Researcher: The binder, a nanobody, covers a helix and a neighbouring strand and loop on the sulfur carrier subunit of an archaeal molybdopterin synthase.

Target sequence: MKVRVLLFATFREVAGTSSLDVELPSGVTVIDVLERLTEIFGEGFKRLLFKEGGKLGDYVRIAVNKSYLRIPEELRRTVCDGDEIAIFPPASGG

Starting nanobody: EVQLVESGGGVVQPGGSLRLSCVASRIPVSLISIAWYRQTPGNQRDWLATISRRGRTYYADSVKGRFTVSRDNAKNTVYLQMNSLRPEDTALYYCRDEARQYWGQGTLVTVSS

Modelled complex:
Amino acid sequence: MKVRVLLFATFREVAGTSSLDVELPSGVTVIDVLERLTEIFGEGFKRLLFKEGGKLGDYVRIAVNKSYLRIPEELRRTVCDGDEIAIFPPASGG
Amino acid sequence: EVQLVESGGGVVQPGGSLRLSCVASRIPVSLISIAWYRQTPGNQRDWLATISRRGRTYYADSVKGRFTVSRDNAKNTVYLQMNSLRPEDTALYYCRDEARQYWGQGTLVTVSS
Repeated sequence: MKVRVLLFATFREVAGTSSLDVELPSGVTVIDVLERLTEIFGEGFKRLLFKEGGKLGDYVRIAVNKSYLRIPEELRRTVCDGDEIAIFPPASGG
Repeated sequence: EVQLVESGGGVVQPGGSLRLSCVASRIPVSLISIAWYRQTPGNQRDWLATISRRGRTYYADSVKGRFTVSRDNAKNTVYLQMNSLRPEDTALYYCRDEARQYWGQGTLVTVSS
């Protein structure tokens, strides 16, 4: 299945792109997509996205089809073919 | 910029095997997450398999058990081993860096009865 990923601000800068399509087996979750992105873009991207212990970085925001996820609960949400996942770094002033 | 070149396509009989090659230049293949796709005329490209930069492998259900992706760092090459080939596997096969939206020329595989 295919998922469209949108990358903003520092995520876009480190990845070198504002978007990409990611191919995944069916039945994967949002966290599985995030882990695949670290395999695609490498360690610098991983350190922006995850803090030690494998937890998502503080104040990182994730939206699926333009709706923000409740974190951490909804990171286990199953993604569907054609879903759009947007990843935002912590807001300024934080 | 990395450049990936596909090769190893040809004509095989149903039930036969073929190994495709994806040769990387300018960057070690171990630093690239590489995916294989195929395309028939008039259709979108179908994802088949991926080998991540850490060596993890992922397969589409349609080819799981028949196709194997592997990597040889010394030859800077990723392989797609295709076994138990069927006429519906006839297609133009591509490899691609997952971080990029660029397509090469591909390599043609024909499975004829």

What does that surface offer?

Modeller: The target's helix presents charged R36 and E39 beside hydrophobic I40 and F41. The binder's CDR2 lies against E39, while in CDR3, E98 pairs with R36 and A99 meets F41. Framework residues Y37 and W47 cover the target's E23 to P25 stretch. Numbering runs sequentially along each chain, without an antibody scheme. Every structure and binding effect here is computed rather than measured.

Researcher: What does R53N/R54W do in the binder's CDR2?

Modeller: It is predicted to be neutral. R53 lies against the target's E39 and G42, whereas N53 hydrogen-bonds to the E39 backbone. W54 rests on E39 and removes a positive charge near the target's K46, and binder S33 gains a hydrogen bond to R36. Gains and losses may cancel, and the starting design remains the parent sequence.

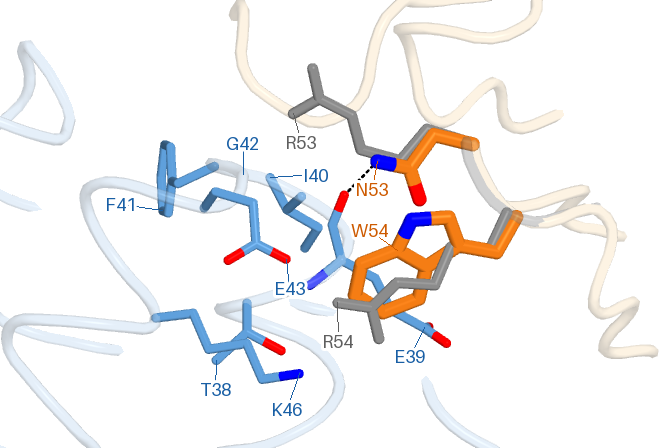
R53N/R54W near target E39, G42 and K46, with old side chains gray, new ones orange and target residues blue. The close-ups each come from a single predicted structure, whose polar contacts are dashed; the discussion ignores those that don't recur across predictions.

Researcher: And R53Y/Y58W, in the same loop?

Modeller: Predicted binding is stronger, so this becomes the parent sequence. Y53 keeps the contacts with E39 and G42 and adds a hydrogen bond to the target's E43. W58 gives up tyrosine's hydrogen bond to E39 but lies across P25, R36 and E39. Binder T50 and S52 also gain hydrogen bonds, to R36 and E39 respectively. Broad rings plausibly suit these long charged side chains, though neither change can be credited alone.

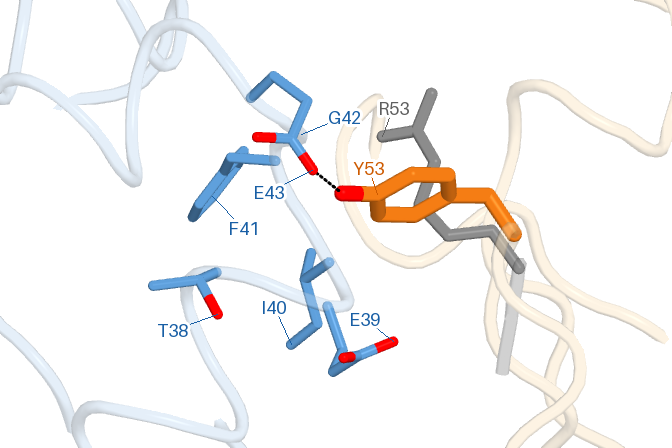
R53Y beside target E39, G42 and E43.

Researcher: How does S52E/E98D fare, across CDR2 and CDR3?

Modeller: It is predicted to be strongly deleterious. In the parent sequence, S52 hydrogen-bonds to the target's E39, and E98 forms a salt bridge with R36 while touching I40. The variant has no reliable placement, so its contacts are unknown. E52 could be repelled by E39, and the shorter D98 might not reach R36.

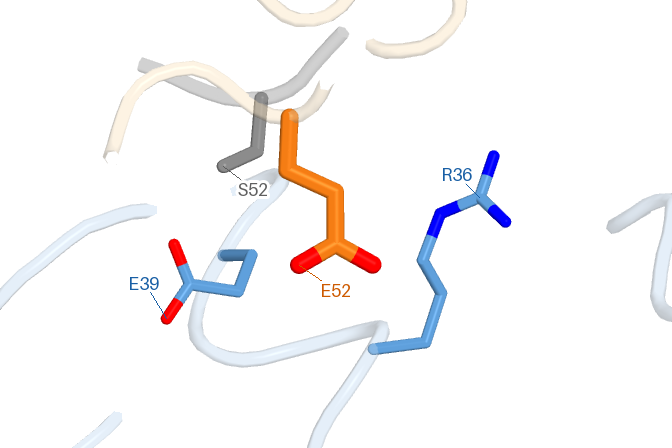
S52E with target R36 and E39.

Researcher: What about P28N/W58Y, in CDR1 and CDR2?

Modeller: Predicted binding is much weaker. Binder position 28 has no consistent target contact with either residue. Y58 regains its hydrogen bond to E39 but lacks tryptophan's contact with P25. S33 gains a bond to the E39 backbone, while S52 and R54 lose their polar links to that residue. The smaller ring may be responsible, or losing proline may loosen CDR1.

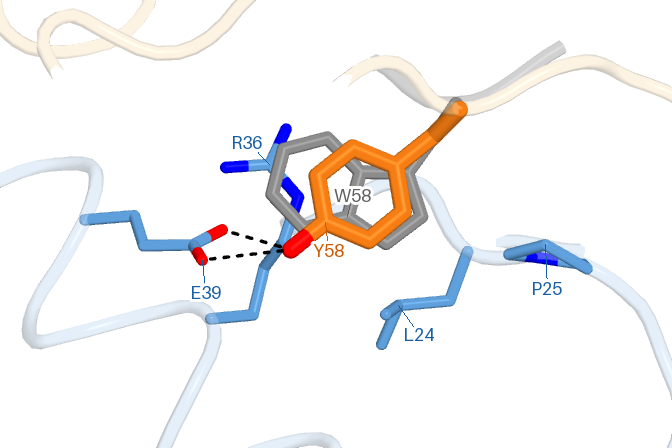
W58Y among target P25, R36 and E39.

Researcher: What happens with Y53S/W58K?

Modeller: Predicted binding falls sharply, and the binder's position becomes uncertain. The variant removes both CDR2 rings, Y53 from E39, G42 and E43, and W58 from P25, R36 and E39. Serine covers little surface and lysine would bring a positive charge near the target's R36, so either could contribute.

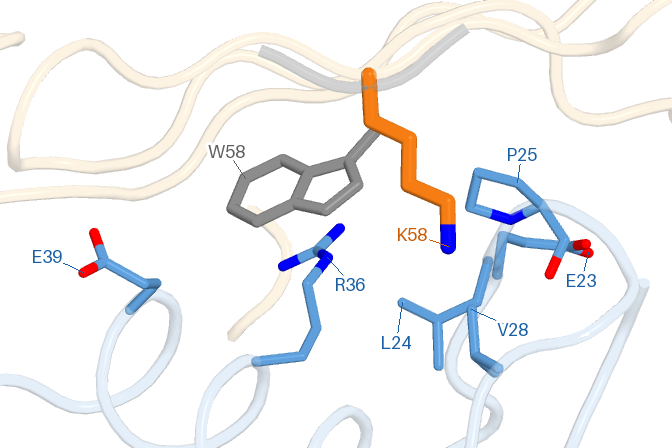
W58K near target P25, R36 and E39, with the variant laid onto the earlier design's pose.

Researcher: And R54I/Y59W, both in CDR2?

Modeller: Predicted binding is about the same, so the parent sequence stays. There, R54 forms salt bridges with the target's E39 and E43, though it also lies near K46. I54 simply rests on E39, and position 59 only grazes P25 with either ring. Binder R56 gains a salt bridge to E35 and W58 a hydrogen bond to E39, while the bonds from S52 to E39 and Q101 to T17 disappear. These exchanges seem to balance.

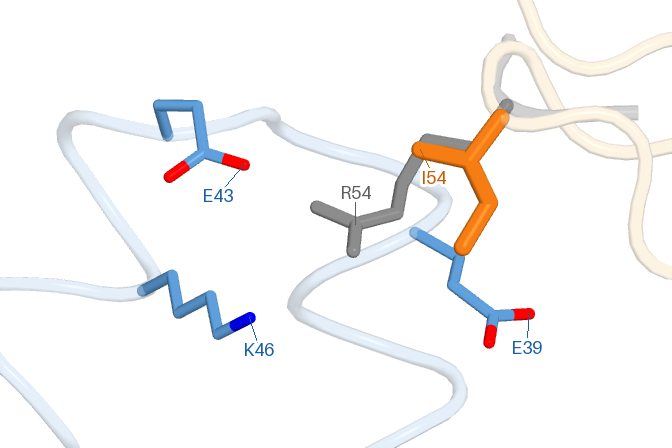
R54I with target E39, E43 and K46.

Researcher: What does A99F do in CDR3?

Modeller: The change is predicted to be highly deleterious. A99 sits against the target's I40 and F41, and with phenylalanine no dependable binding arrangement emerges. A hydrophobic patch might seem to invite a ring, but there is probably too little room here.

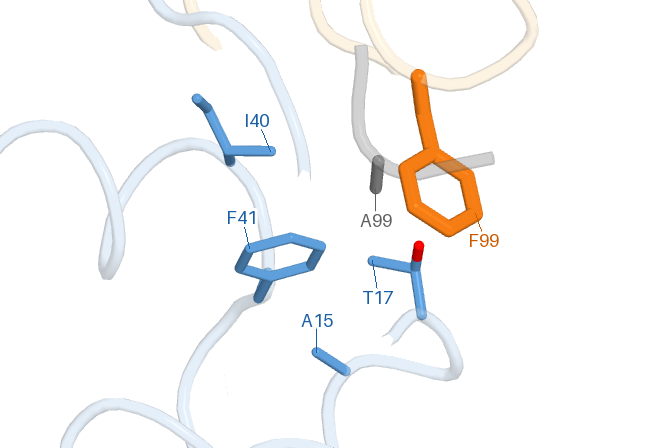
A99F beside target I40 and F41.

Researcher: How about R56T in CDR2?

Modeller: Predicted binding is far weaker. R56 lies along the target's E39, and the threonine variant cannot be placed with confidence. A short, branched, uncharged side chain presumably supplies neither the reach nor the positive charge that suits this acidic surface.

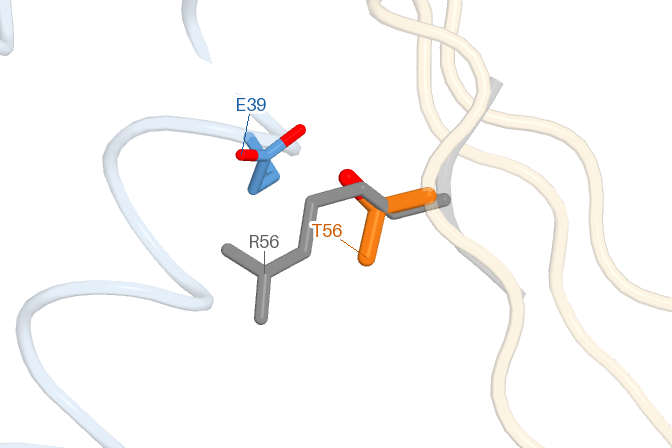
R56T next to target E39.

Researcher: And S33P in CDR1?

Modeller: A large loss of binding is predicted. S33 only brushes the target's R36, E39 and I40. Proline settles against I40, but binder E98 loses its own contact with I40, and R54 no longer rests on E39. Proline restricts the backbone and lacks an amide hydrogen, so it may disturb the neighbouring loops.

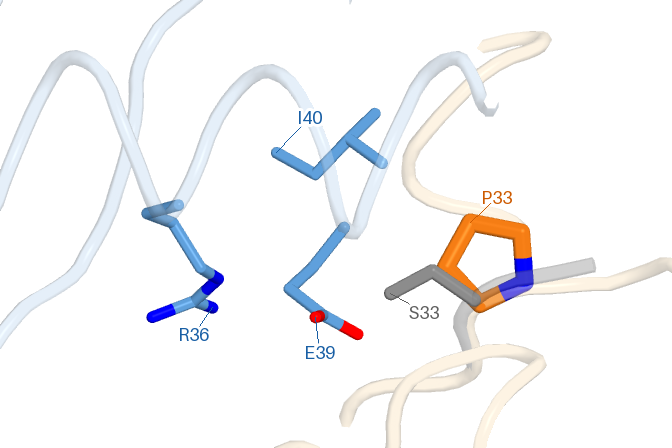
S33P with target R36, E39 and I40.

Researcher: What is the effect of T50E in CDR2?

Modeller: It is predicted to be severely deleterious. T50 touches the target's R36 and hydrogen-bonds to it, while the variant has no trustworthy pose. Glutamate could pair with arginine in principle, but here it may be too long, and the binder's E98 already supplies a negative partner.

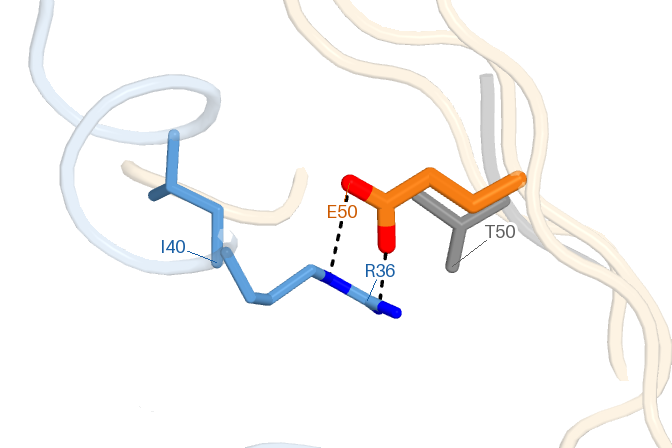
T50E near target R36 and I40.

Researcher: What about R56K/A99G, in CDR2 and CDR3?

Modeller: This pair is predicted to be beneficial and becomes the parent sequence. K56 lies against the target's E39 as arginine does, keeping a long, positive side chain there. G99 only skims I40 and F41, where alanine makes fuller contact. No new contact explains the gain. Glycine may let CDR3 settle more comfortably, but the two effects cannot be separated.

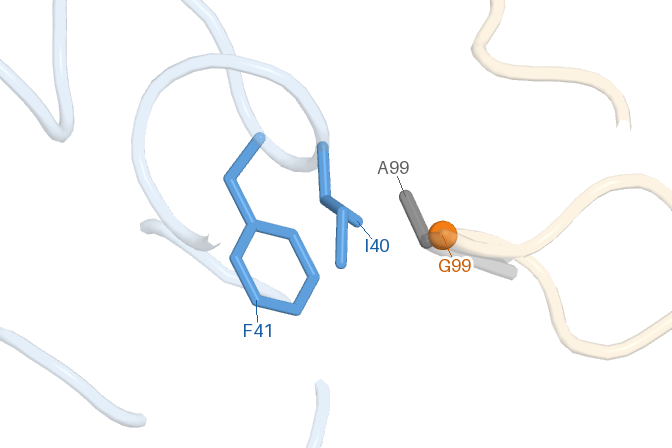
A99G beside target I40 and F41.

Researcher: How does R54Y fare in CDR2?

Modeller: Predicted binding is much weaker. Tyrosine replaces the salt bridges to the target's E39 and E43 with a hydrogen bond to E43. Binder S52 loses its bond to E39, while W58 gains one and W47 gains contact with P25. Since the earlier variants carrying W54 or I54 are neutral, lost charge alone is an unconvincing explanation, and the contacts leave the size of the drop unexplained.

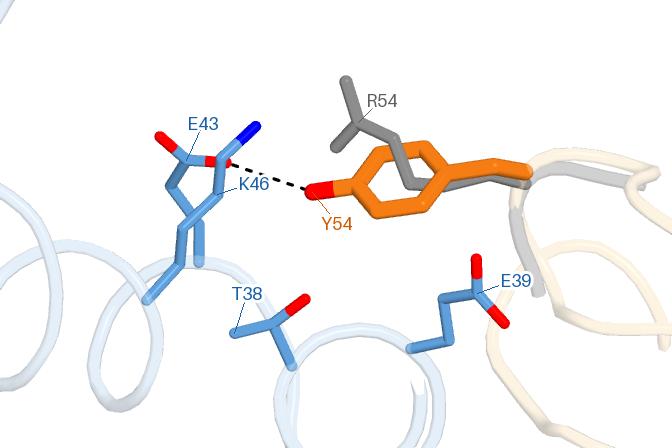
R54Y with target E39, E43 and K46.

Researcher: And T50S/E98T, in CDR2 and CDR3?

Modeller: It is predicted to be strongly deleterious, and the binder adopts a different pose. Both residues originally engage the target's R36, T50 through a hydrogen bond and E98 through a salt bridge. In the variant, S50 bonds to the I40 backbone and T98 makes only glancing contact from I40 to E43. Losing the hold on R36 may let the binder shift.

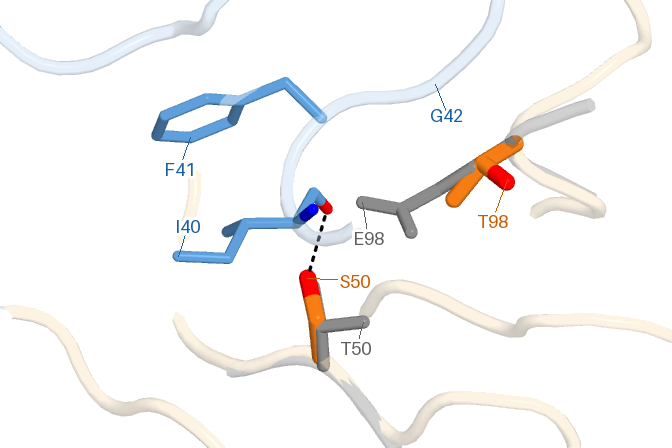
T50S/E98T near target I40, F41 and G42, with the earlier binder laid onto the variant's pose.

Researcher: What does G99K do in CDR3?

Modeller: Predicted binding drops steeply. Lysine makes fuller contact with the target's I40 and F41 than glycine does, and binder W47 reaches P25, but Q101 loses its hydrogen bond to T17. A charged group is poorly suited to this hydrophobic patch. Together with A99F, the result suggests that position 99 needs to stay small.

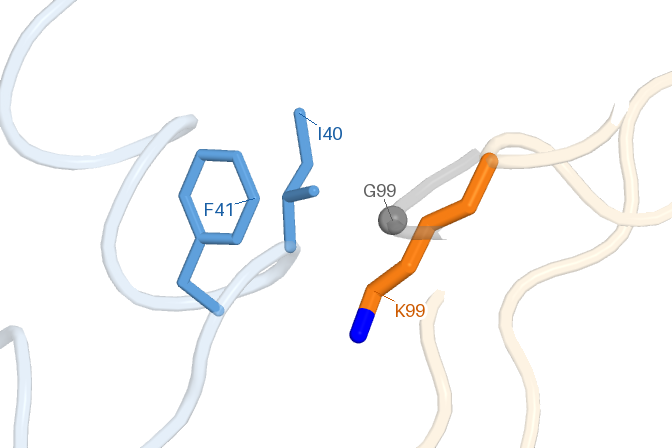
G99K against target I40 and F41.

Researcher: What about T50S alone?

Modeller: Predicted binding is stronger, and the variant becomes the parent sequence. Serine keeps the hydrogen bond to the target's R36 while shedding threonine's methyl group and its close packing there. Binder W47 gains contact with P25, although that also happens in some weaker variants. A smaller hydroxyl side chain may simply fit better. This result also points to E98T as the damaging part of T50S/E98T.

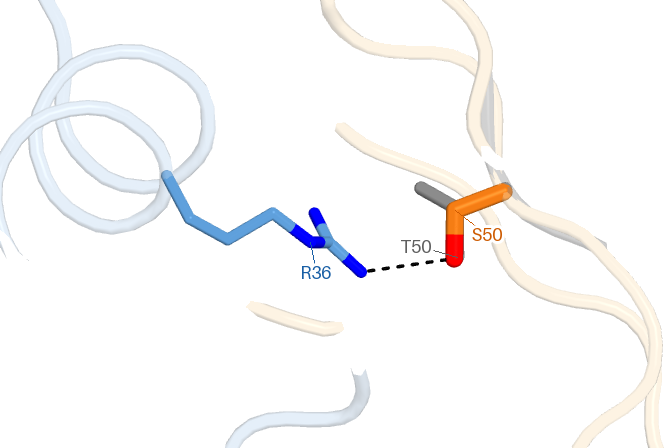
T50S next to target R36.

Researcher: And R54S in CDR2?

Modeller: It is predicted to be neutral and is not carried forward. Serine trades the salt bridges with the target's E39 and E43 for a hydrogen bond to E39, and removes the positive charge near K46. Arginine's attraction to the glutamates may be partly offset by that repulsion, though this does not explain why tyrosine fares so differently.

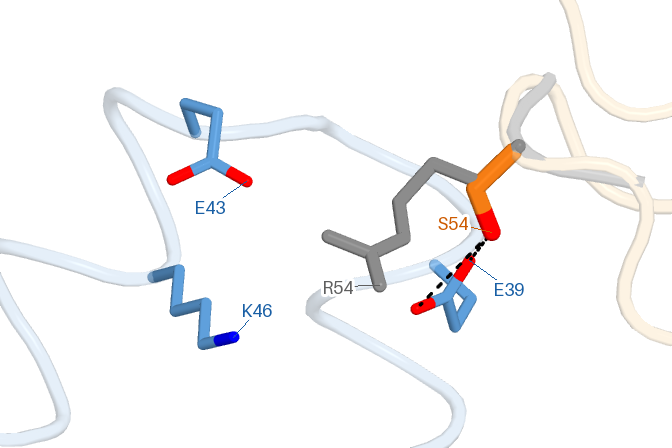
R54S with target E39, E43 and K46.

Researcher: How about I32L in CDR1?

Modeller: Predicted binding is essentially unchanged, and the parent sequence keeps isoleucine. Neither side chain makes lasting contact with the target, so an exchange between similar hydrophobic residues probably leaves the interface as it is.

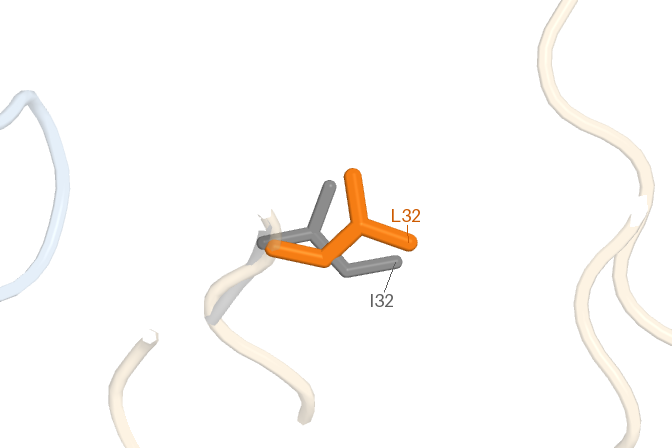
I32L, with no target residue close enough to be drawn.

Researcher: What happens with K56H in CDR2?

Modeller: Predicted binding is weaker. Histidine keeps the contact with the target's E39 and adds a hydrogen bond to it. Binder R54 also comes to rest on E39, while W47 loses P25. Histidine is shorter and mostly uncharged at neutral pH, so, as with R56T, the inference is that a long, positive side chain serves better.

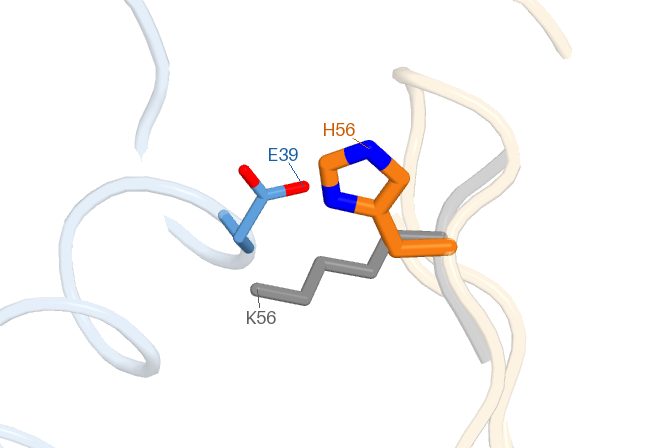
K56H beside target E39.

Researcher: And Y53K/E98T, in CDR2 and CDR3?

Modeller: The pair is predicted to be highly deleterious, with an altered pose. Y53 lies on the target's E39 and G42 and hydrogen-bonds to both the side chain and backbone of E43, whereas K53 finds no stable contact. T98 gives up the R36 salt bridge and the I40 contact, instead touching F41 and forming a backbone-to-backbone hydrogen bond with E43. Either change could matter, but both variants containing E98T shift, which suggests that E98 anchors the pose.

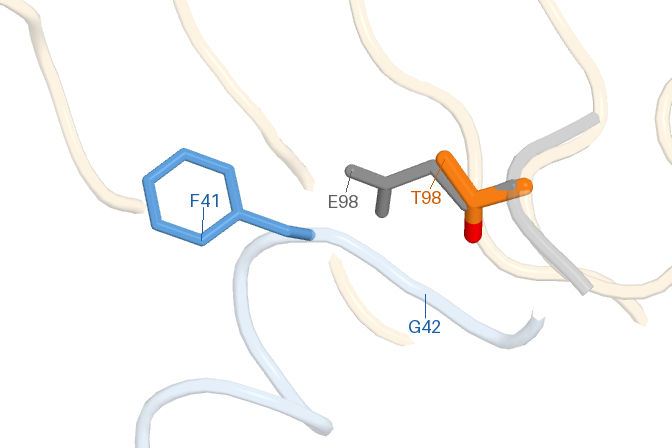
E98T near target F41 and G42, with the earlier binder laid onto the variant's pose.

Researcher: Which design is best overall?

Modeller: The one carrying T50S/R53Y/R56K/Y58W/A99G. Its predicted binding is much stronger than that of the starting nanobody, and its interface is modelled with confidence.

Final sequence: EVQLVESGGGVVQPGGSLRLSCVASRIPVSLISIAWYRQTPGNQRDWLASISYRGKTWYADSVKGRFTVSRDNAKNTVYLQMNSLRPEDTALYYCRDEGRQYWGQGTLVTVSS

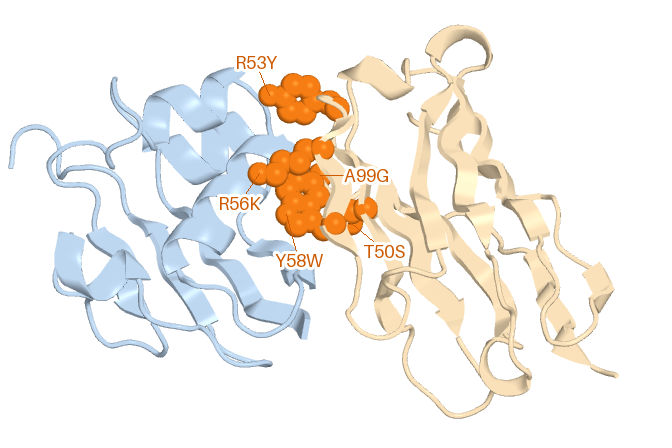
The whole final complex, with the target pale blue, the binder pale orange and side chains that differ from the start as orange spheres.

Researcher: What does this target want from a binder?

Modeller: The predictions favor a close fit around the helix bearing R36, E39 and E43. The target's R36 is best met by a glutamate at binder position 98 and a small hydroxyl side chain at 50. Around E39, they favor serine at 52 and a long, positive residue at 56, with tryptophan at 58 spanning R36 and E39 and tyrosine at 53 reaching E43. The evidence for 52, 53, 58 and 98 comes from paired changes, so their separate contributions are less certain. Position 99 should be tiny where it faces I40 and F41.

At the edges of the modelled interface, binder Y37 and W47 cover E23 to P25, D61 hydrogen-bonds to S26, and Q101 holds T17, S19 and L20, though none of these binder residues is varied. Position 54 accepts arginine or serine about equally.

The predictions argue against large residues at 99, glutamate at 50, proline at 33, tyrosine at 54, and threonine or histidine at 56. They also disfavor every variant that replaces E98 or W58. An added contact or hydrogen bond does not by itself make predicted binding stronger on this surface.